# Designing a minibinder for an HTH arsR-type domain-containing protein

The target is an HTH arsR-type domain-containing protein.

Target sequence: MEIETAADILAELGNPIRLKVVRLLVKAGRDGVPVGRIQAELAIPSSTLSHHLNHLKSVGLIKQRREHTTLWCVMHYELLEGAIAFLTNECCFGLSTETLKTETVPAEHAA

Starting binder: MSRAEKREAFFDKQFELQKKILKQLDEKIKKLGLTQEEFENYFFEEWFANGPGHDEESVRRFALERIEILEEEIKNQ

In silico complex, binder last:
């Protein structure tokens, strides 16, 4: 996973409403949750929920699936797990002293 | 501006544009017998499912198409 991809995913999770949506979808399992059920659980306006769902969709964390009159929201579990693993990979290995000549920060991706 | 701030700004701008357009269509929405809020609920769910491009003309066209669909459903009752 590229650092820019992980950063985009993790930034989306940094919003309380989006985080609640993701936790609800993780709890519900791979089949997903009807959008109306998510709205009811969060007790927020439909327009607000749709706004945040489009945020999550834009990074690939969720997708929609229409089934007759029901619109399902489905979590991309492998992507979520990949972003978390990106953070924890190589835990406690230390930094090489030979590379302290500066890789310029991925500051370009931070700017 | 960070990447995250640019993304948030993009979506905020889109959200405000959508709300602006739906306000401009208020008279058509009222003719359906719906409040702004009722039509917004329908519109935003349809946008999540099938929303097109992000420019003003695309948003307006999508909203008018959804109004037309509901007009036809009312006629067929």
């Amino acid at each position: 996973m590229e650092i820019e991809t992980a950063a985009d995913i993790l930034a989306e999770l940094g919003n309380p409403i989006r985080l609640k949506v993701v936790r609800l979808l993780v709890k519900a399992g791979r089949d997903g949750v009807p959008v109306g059920r998510i709205q009811a659980e969060l007790a927020i306006p439909s327009s607000t929920l749709s706004h945040h769902l489009n945020h999550l969709k834009s990074v690939g964390l969720i997708k929609q699936r229409r089934e007759h009159t029901t619109l399902w929201c489905v979590m991309h579990y492998e992507l979520l797990e990949g972003a978390i693993a990106f953070l924890t990979n190589e835990c406690c290995f230390g930094l090489s002293t030979e590379t302290l000549k500066t890789e310029t920060v991925p500051a370009e991706h931070a700017a | 501006m960070s990447r995250a701030e640019k993304r948030e700004a993009f979506f905020d701008k889109q959200f405000e544009l959508q709300k602006k357009i739906l306000k401009q269509l208020d008279e058509k929405i009222k003719k359906l017998g719906l409040t702004q809020e009722e039509f917004e609920n329908y519109f935003f769910e349809e946008w999540f499912a099938n929303g097109p491009g992000h420019d003003e003309e695309s948003v307006r066209r999508f909203a008018l198409e959804r109004i037309e669909i509901l007009e036809e459903e009312i006629k067929n009752q």

All structures and binding effects described here are computed by a prediction model, not measured at the bench.

## Helices 1 and 2 of the binder

What does F11I, in the binder's first helix, do? Computed binding goes down. F11 lies against target N54, H55 and S58, and with isoleucine the binder has no reliable placement. A shorter, branched side chain probably cannot cover this patch as a flat ring does.

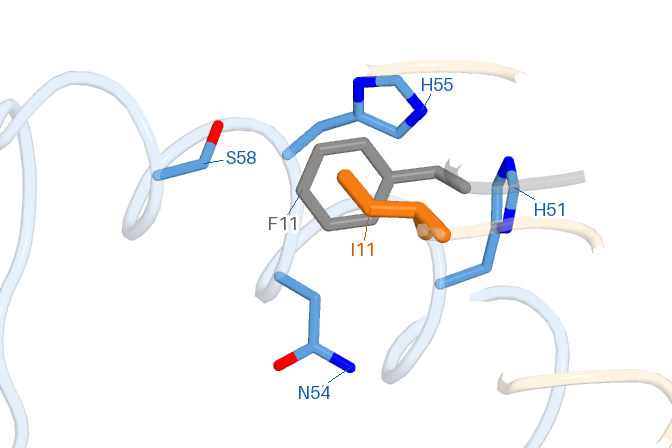
F11I beside target H51, N54, H55 and S58, with the old side chain gray, the new one orange and target residues blue. Here and below, any dashes link polar atoms that lie close in one sampled model; the discussion ignores those that don't recur across predictions.

How does S2W/E8D fare? Computed binding drops sharply. Binder S2, in the opening loop, has no stable contact, while E8 rests on target H55. The variant cannot be docked with confidence. Aspartate may be too short to reach H55, but the bulky tryptophan could also be responsible.

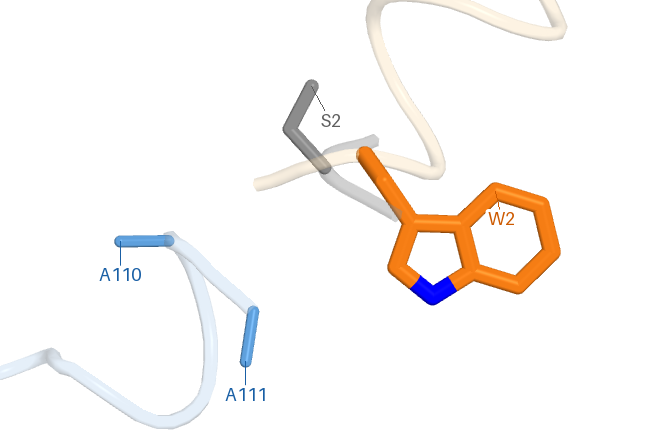
S2W, overlaid on the parent's pose, near target A110 and A111.

What happens with F48L, in helix 2? Computed binding falls steeply. F48 sits among target V35, L53, I62 and L71, touches Q64 and K57, and makes a backbone hydrogen bond with K57. Leucine yields no dependable pose, suggesting that this largely hydrophobic pocket needs the ring's size and shape.

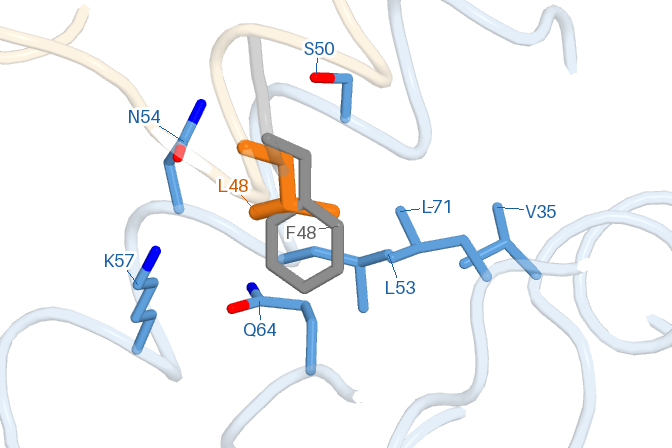
F48L among target V35, L53, K57, Q64 and L71.

What follows from R3L/F11N/F15Q, all in helix 1? Computed binding goes far down, and the pose becomes uncertain. In the parent sequence, R3 forms a salt bridge with target D8, F11 covers N54, H55 and S58, and F15 leans on S47. The charge and both rings disappear together, so their shares of the loss cannot be separated.

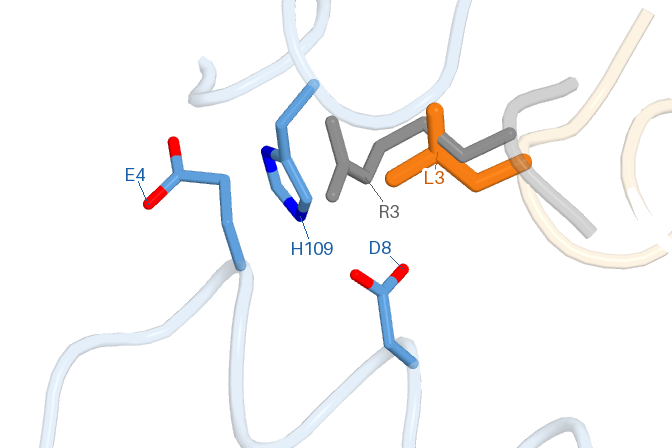
R3L, overlaid on the parent's pose, near target E4, D8 and H109.

How does the binder respond to E40Q, in helix 2? Computed binding goes down a long way. The mutation removes a negative charge, and no convincing pose remains. E40 has no stable target contact in the parent sequence, so the contacts do not explain this.

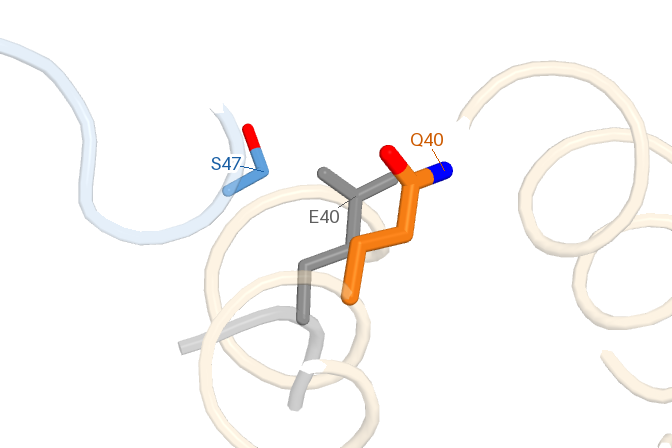
E40Q, overlaid on the parent's pose, near target S47.

## The end of helix 2 and beyond

What does A49E do? Computed binding goes up, and this variant becomes the parent sequence. A49 touches target L71 and makes a backbone hydrogen bond with Q64. Glutamate keeps both, adds packing against Q64 and R66, and forms a salt bridge with R66. A long acidic side chain appears to suit this strand arginine, which already pairs with binder E46.

Other contacts shift too. Binder Q14 gains a hydrogen bond to target N54, and N41 trades packing on S46 for a hydrogen bond. Binder F44 now touches S46 but loses its backbone hydrogen bond with S50.

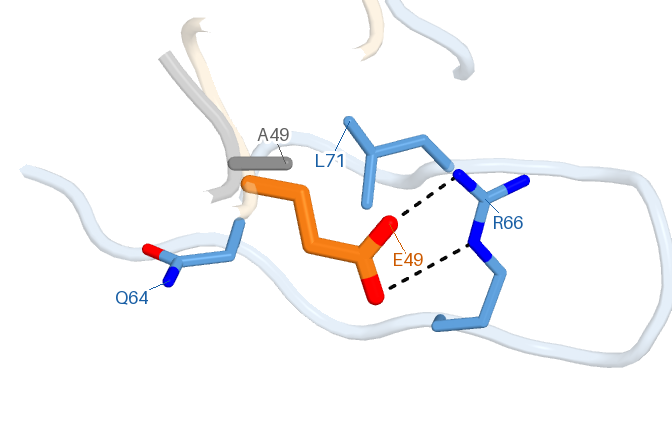
A49E beside target Q64, R66 and L71.

How does F48I/R61E compare with this parent sequence? Computed binding drops heavily, with no trustworthy pose. F48 fills its pocket, now touching target C73 as well, whereas binder R61 in helix 3 has no stable contact. Losing the ring is the likelier cause, given F48L, though this pair cannot prove it.

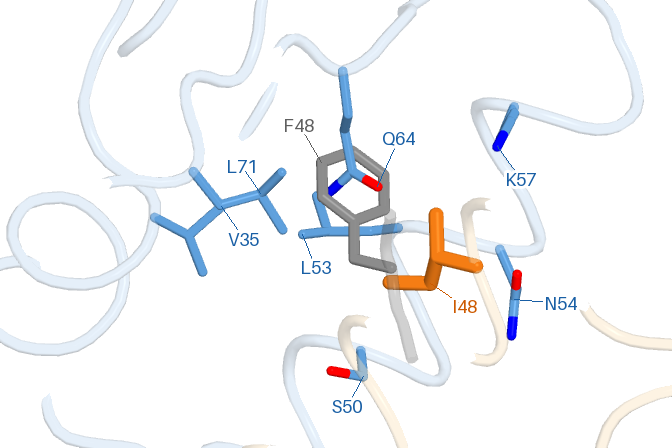
F48I among target V35, L53, K57, Q64 and L71.

And P52E/R61E? Computed binding rises, and both mutations are carried forward. Neither loop position 52 nor position 61 holds a target contact before or after, so the gain has no evident source at the interface. R61E is at least tolerated here, which strengthens the suspicion of F48I in the previous variant.

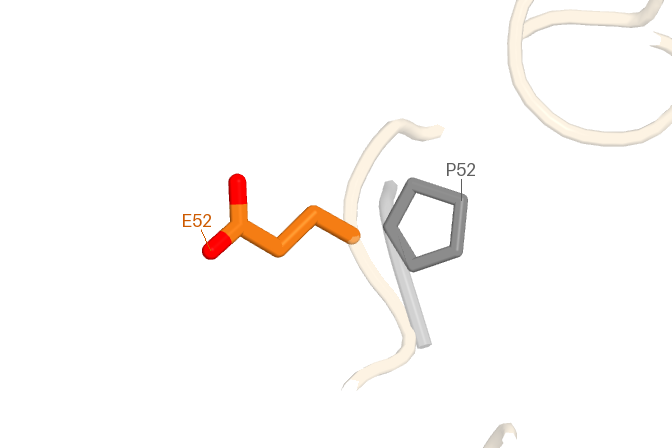
P52E, with no target residue near enough to be drawn.

What comes of D26S/F48I/H54D? Computed binding goes down markedly. Binder positions 26, in helix 1, and 54, in a loop, have no stable contacts in either form. I48 keeps target V35, L53, Q64, L71 and the backbone bond with K57, and picks up S50. However, it no longer packs against K57, I62 or C73, and binder E49 loses its packing on R66. An underfilled pocket is a plausible cause, although the other mutations may contribute.

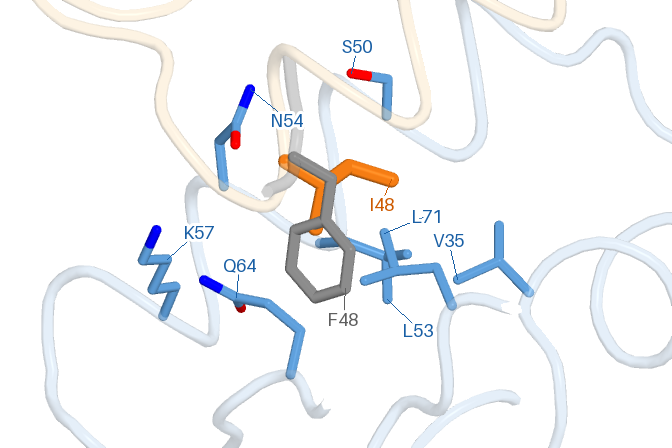
F48I, from D26S/F48I/H54D, among target V35, S50, L53, K57, Q64 and L71.

What about F48V alone? Computed binding falls a long way. Valine is smaller still, and the model cannot settle on a pose. As with leucine, an aliphatic side chain seems unable to span the pocket from target V35 across to I62 and C73.

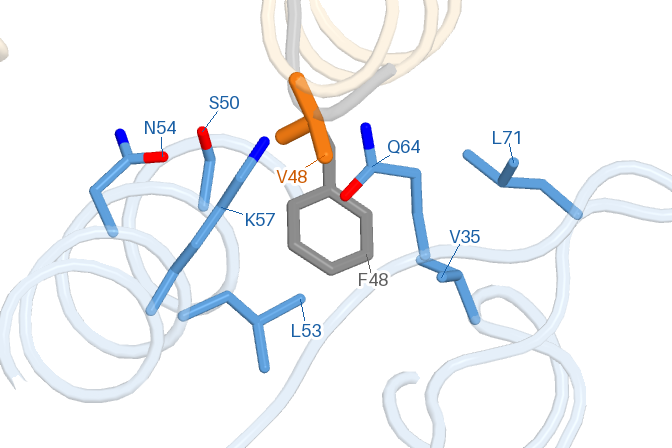
F48V, overlaid on the parent's pose, among target V35, L53, K57, Q64 and L71.

## Across the three helices

What is the effect of Q24E/D55T/E73K? Computed binding goes up, and all three join the parent sequence. These binder positions lie in helix 1, a loop and helix 3, respectively, and none makes a lasting target contact before or after. The contacts offer no explanation, and no single mutation can take the credit.

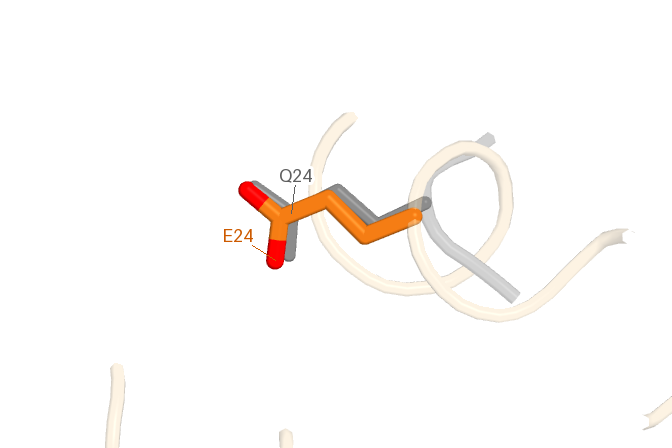
Q24E, with no target residue within drawing range.

How does R3H/F48Y/E49Y turn out? Computed binding declines steeply, and the binder's placement is unreliable. R3 in the parent sequence pairs with target E4 and D8, and E49 with R66. Mostly neutral histidine and uncharged tyrosine are poor substitutes in those salt bridges, while Y48 would bring a hydroxyl to the hydrophobic pocket. Any of these could matter, so tyrosine at 48 remains untested on its own.

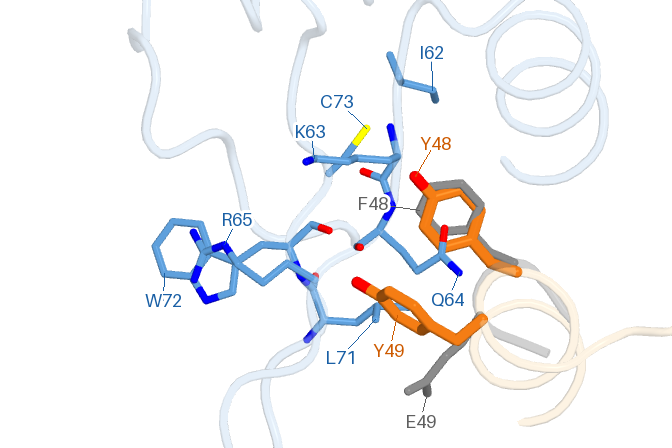
F48Y and E49Y, overlaid on the parent's pose, near target I62, Q64, L71 and C73.

What does L64D, in helix 3, bring? Computed binding increases, and the mutation is kept. Neither leucine nor aspartate at this binder position has a stable target contact, so any benefit is presumably indirect.

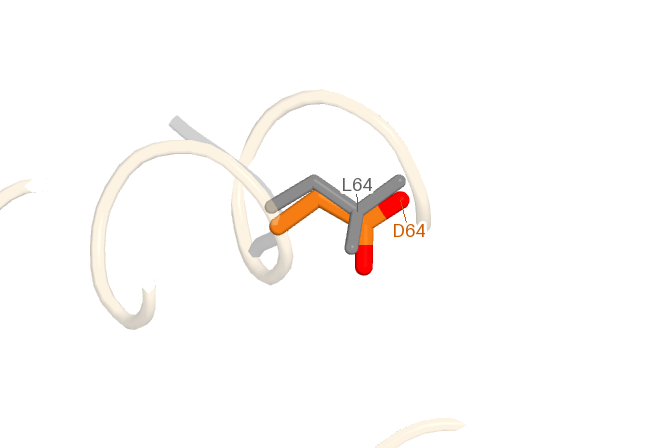
L64D, with no target residue close enough to show.

## Facing the target's helix from S46 to V59

What happens with K19Q, in helix 1? Computed binding goes up, and Q19 enters the parent sequence. K19 has no stable contact, while glutamine just brushes target S47. A neutral polar group may sit more comfortably at this edge, but so faint a contact is a weak explanation.

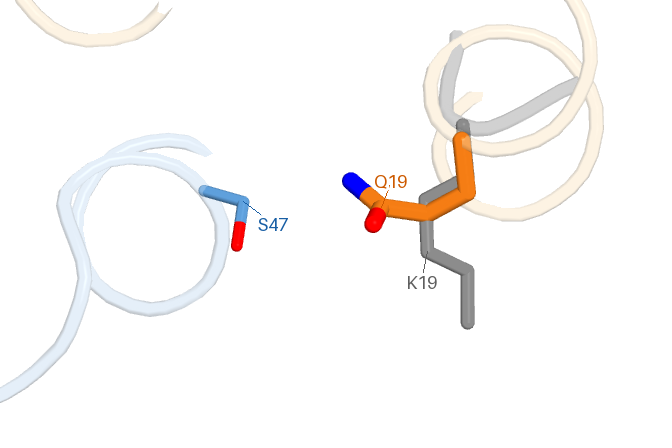
K19Q near target S47.

How does E8A/E40A fare? Computed binding goes down. Binder E8 grazes target H51 and H55, and E40 now grazes S46. The alanines keep faint contact with H55 and S46, but the touch on H51 is gone. These small changes explain little. Lost negative charge may matter, as it may in E40Q, but neither mutation is isolated here.

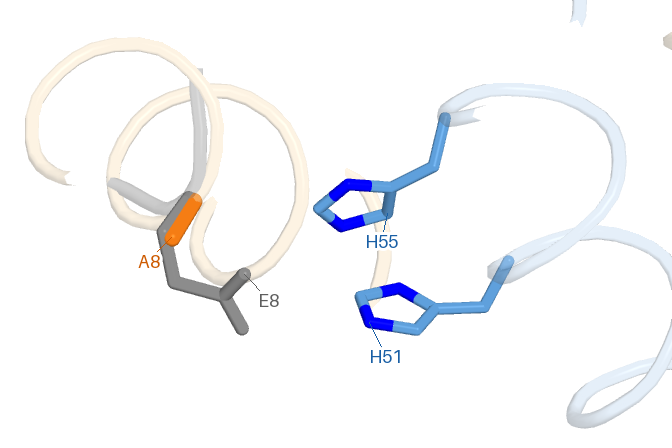
E8A near target H51 and H55.

What does F11P do? Computed binding drops sharply. The binder adopts a different pose, in which P11 only skims target H51 instead of covering N54, H55 and S58. Proline removes the aromatic surface and tends to disrupt a helix. Together with F11I, this suggests that the ring helps hold helix 1 in place.

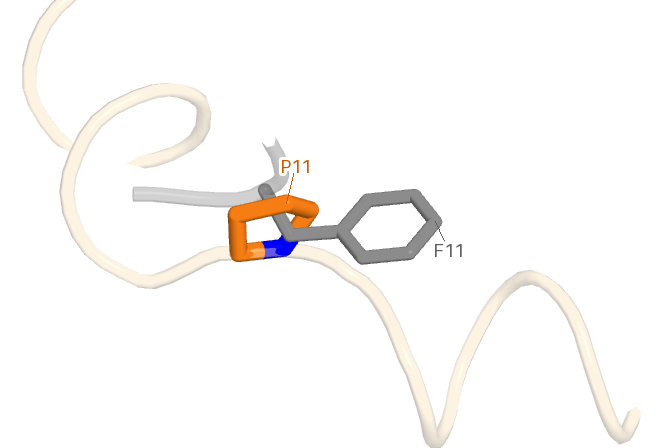
F11P, with the parent overlaid on the variant's pose and no target residue near enough to be drawn.

What results from N41H, in helix 2? Computed binding decreases. N41 hydrogen-bonds to target S46, whereas histidine only lightly touches S46 and Q39. Binder E8 gains a hydrogen bond to target H55, but Q14 loses its bond to N54 and F15 its packing on H51. The larger ring probably fits less well beside S46 and nudges the interface.

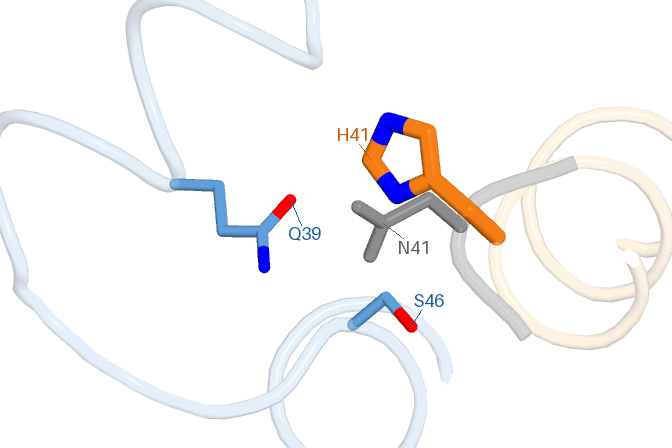
N41H near target Q39 and S46.

## What this target asks of a binder

The best design is the parent sequence reached with K19Q, carrying K19Q/Q24E/A49E/P52E/D55T/R61E/L64D/E73K. Its computed binding is far above that of the starting binder, and its interface is predicted with confidence.

Final binder: MSRAEKREAFFDKQFELQQKILKELDEKIKKLGLTQEEFENYFFEEWFENGEGHTEESVREFADERIEILEEKIKNQ

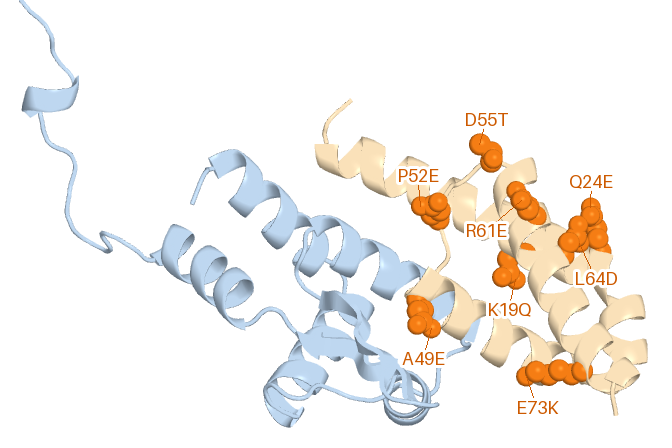
The final complex, with the target pale blue, the binder pale orange and side chains that differ from the start as orange spheres.

The predictions favor phenylalanine at binder position 48, filling the pocket lined by target V35, L53, I62, L71 and C73, and at position 11, covering N54, H55 and S58. Binder F15 and F44 add packing around target S47, and E45 rests on L71, though none of these is tested alone.

Around this core, the predictions favor complementary charges and well-placed polar groups. Binder E49 joins E46 at target R66, while R3 and R7 meet the acidic patch of target E4, D8 and E12. Binder N41 and Q14 offer amides to target S46 and N54. Direct support is strongest for E49 and N41, and neutral Q19 is preferred to lysine at the edge. The other retained mutations accompany predicted gains that contacts do not explain.

The predictions argue against leucine, valine and probably isoleucine at 48, isoleucine or proline at 11, and histidine at 41. They also disfavor glutamine in place of E40, even though that residue makes little contact with the target.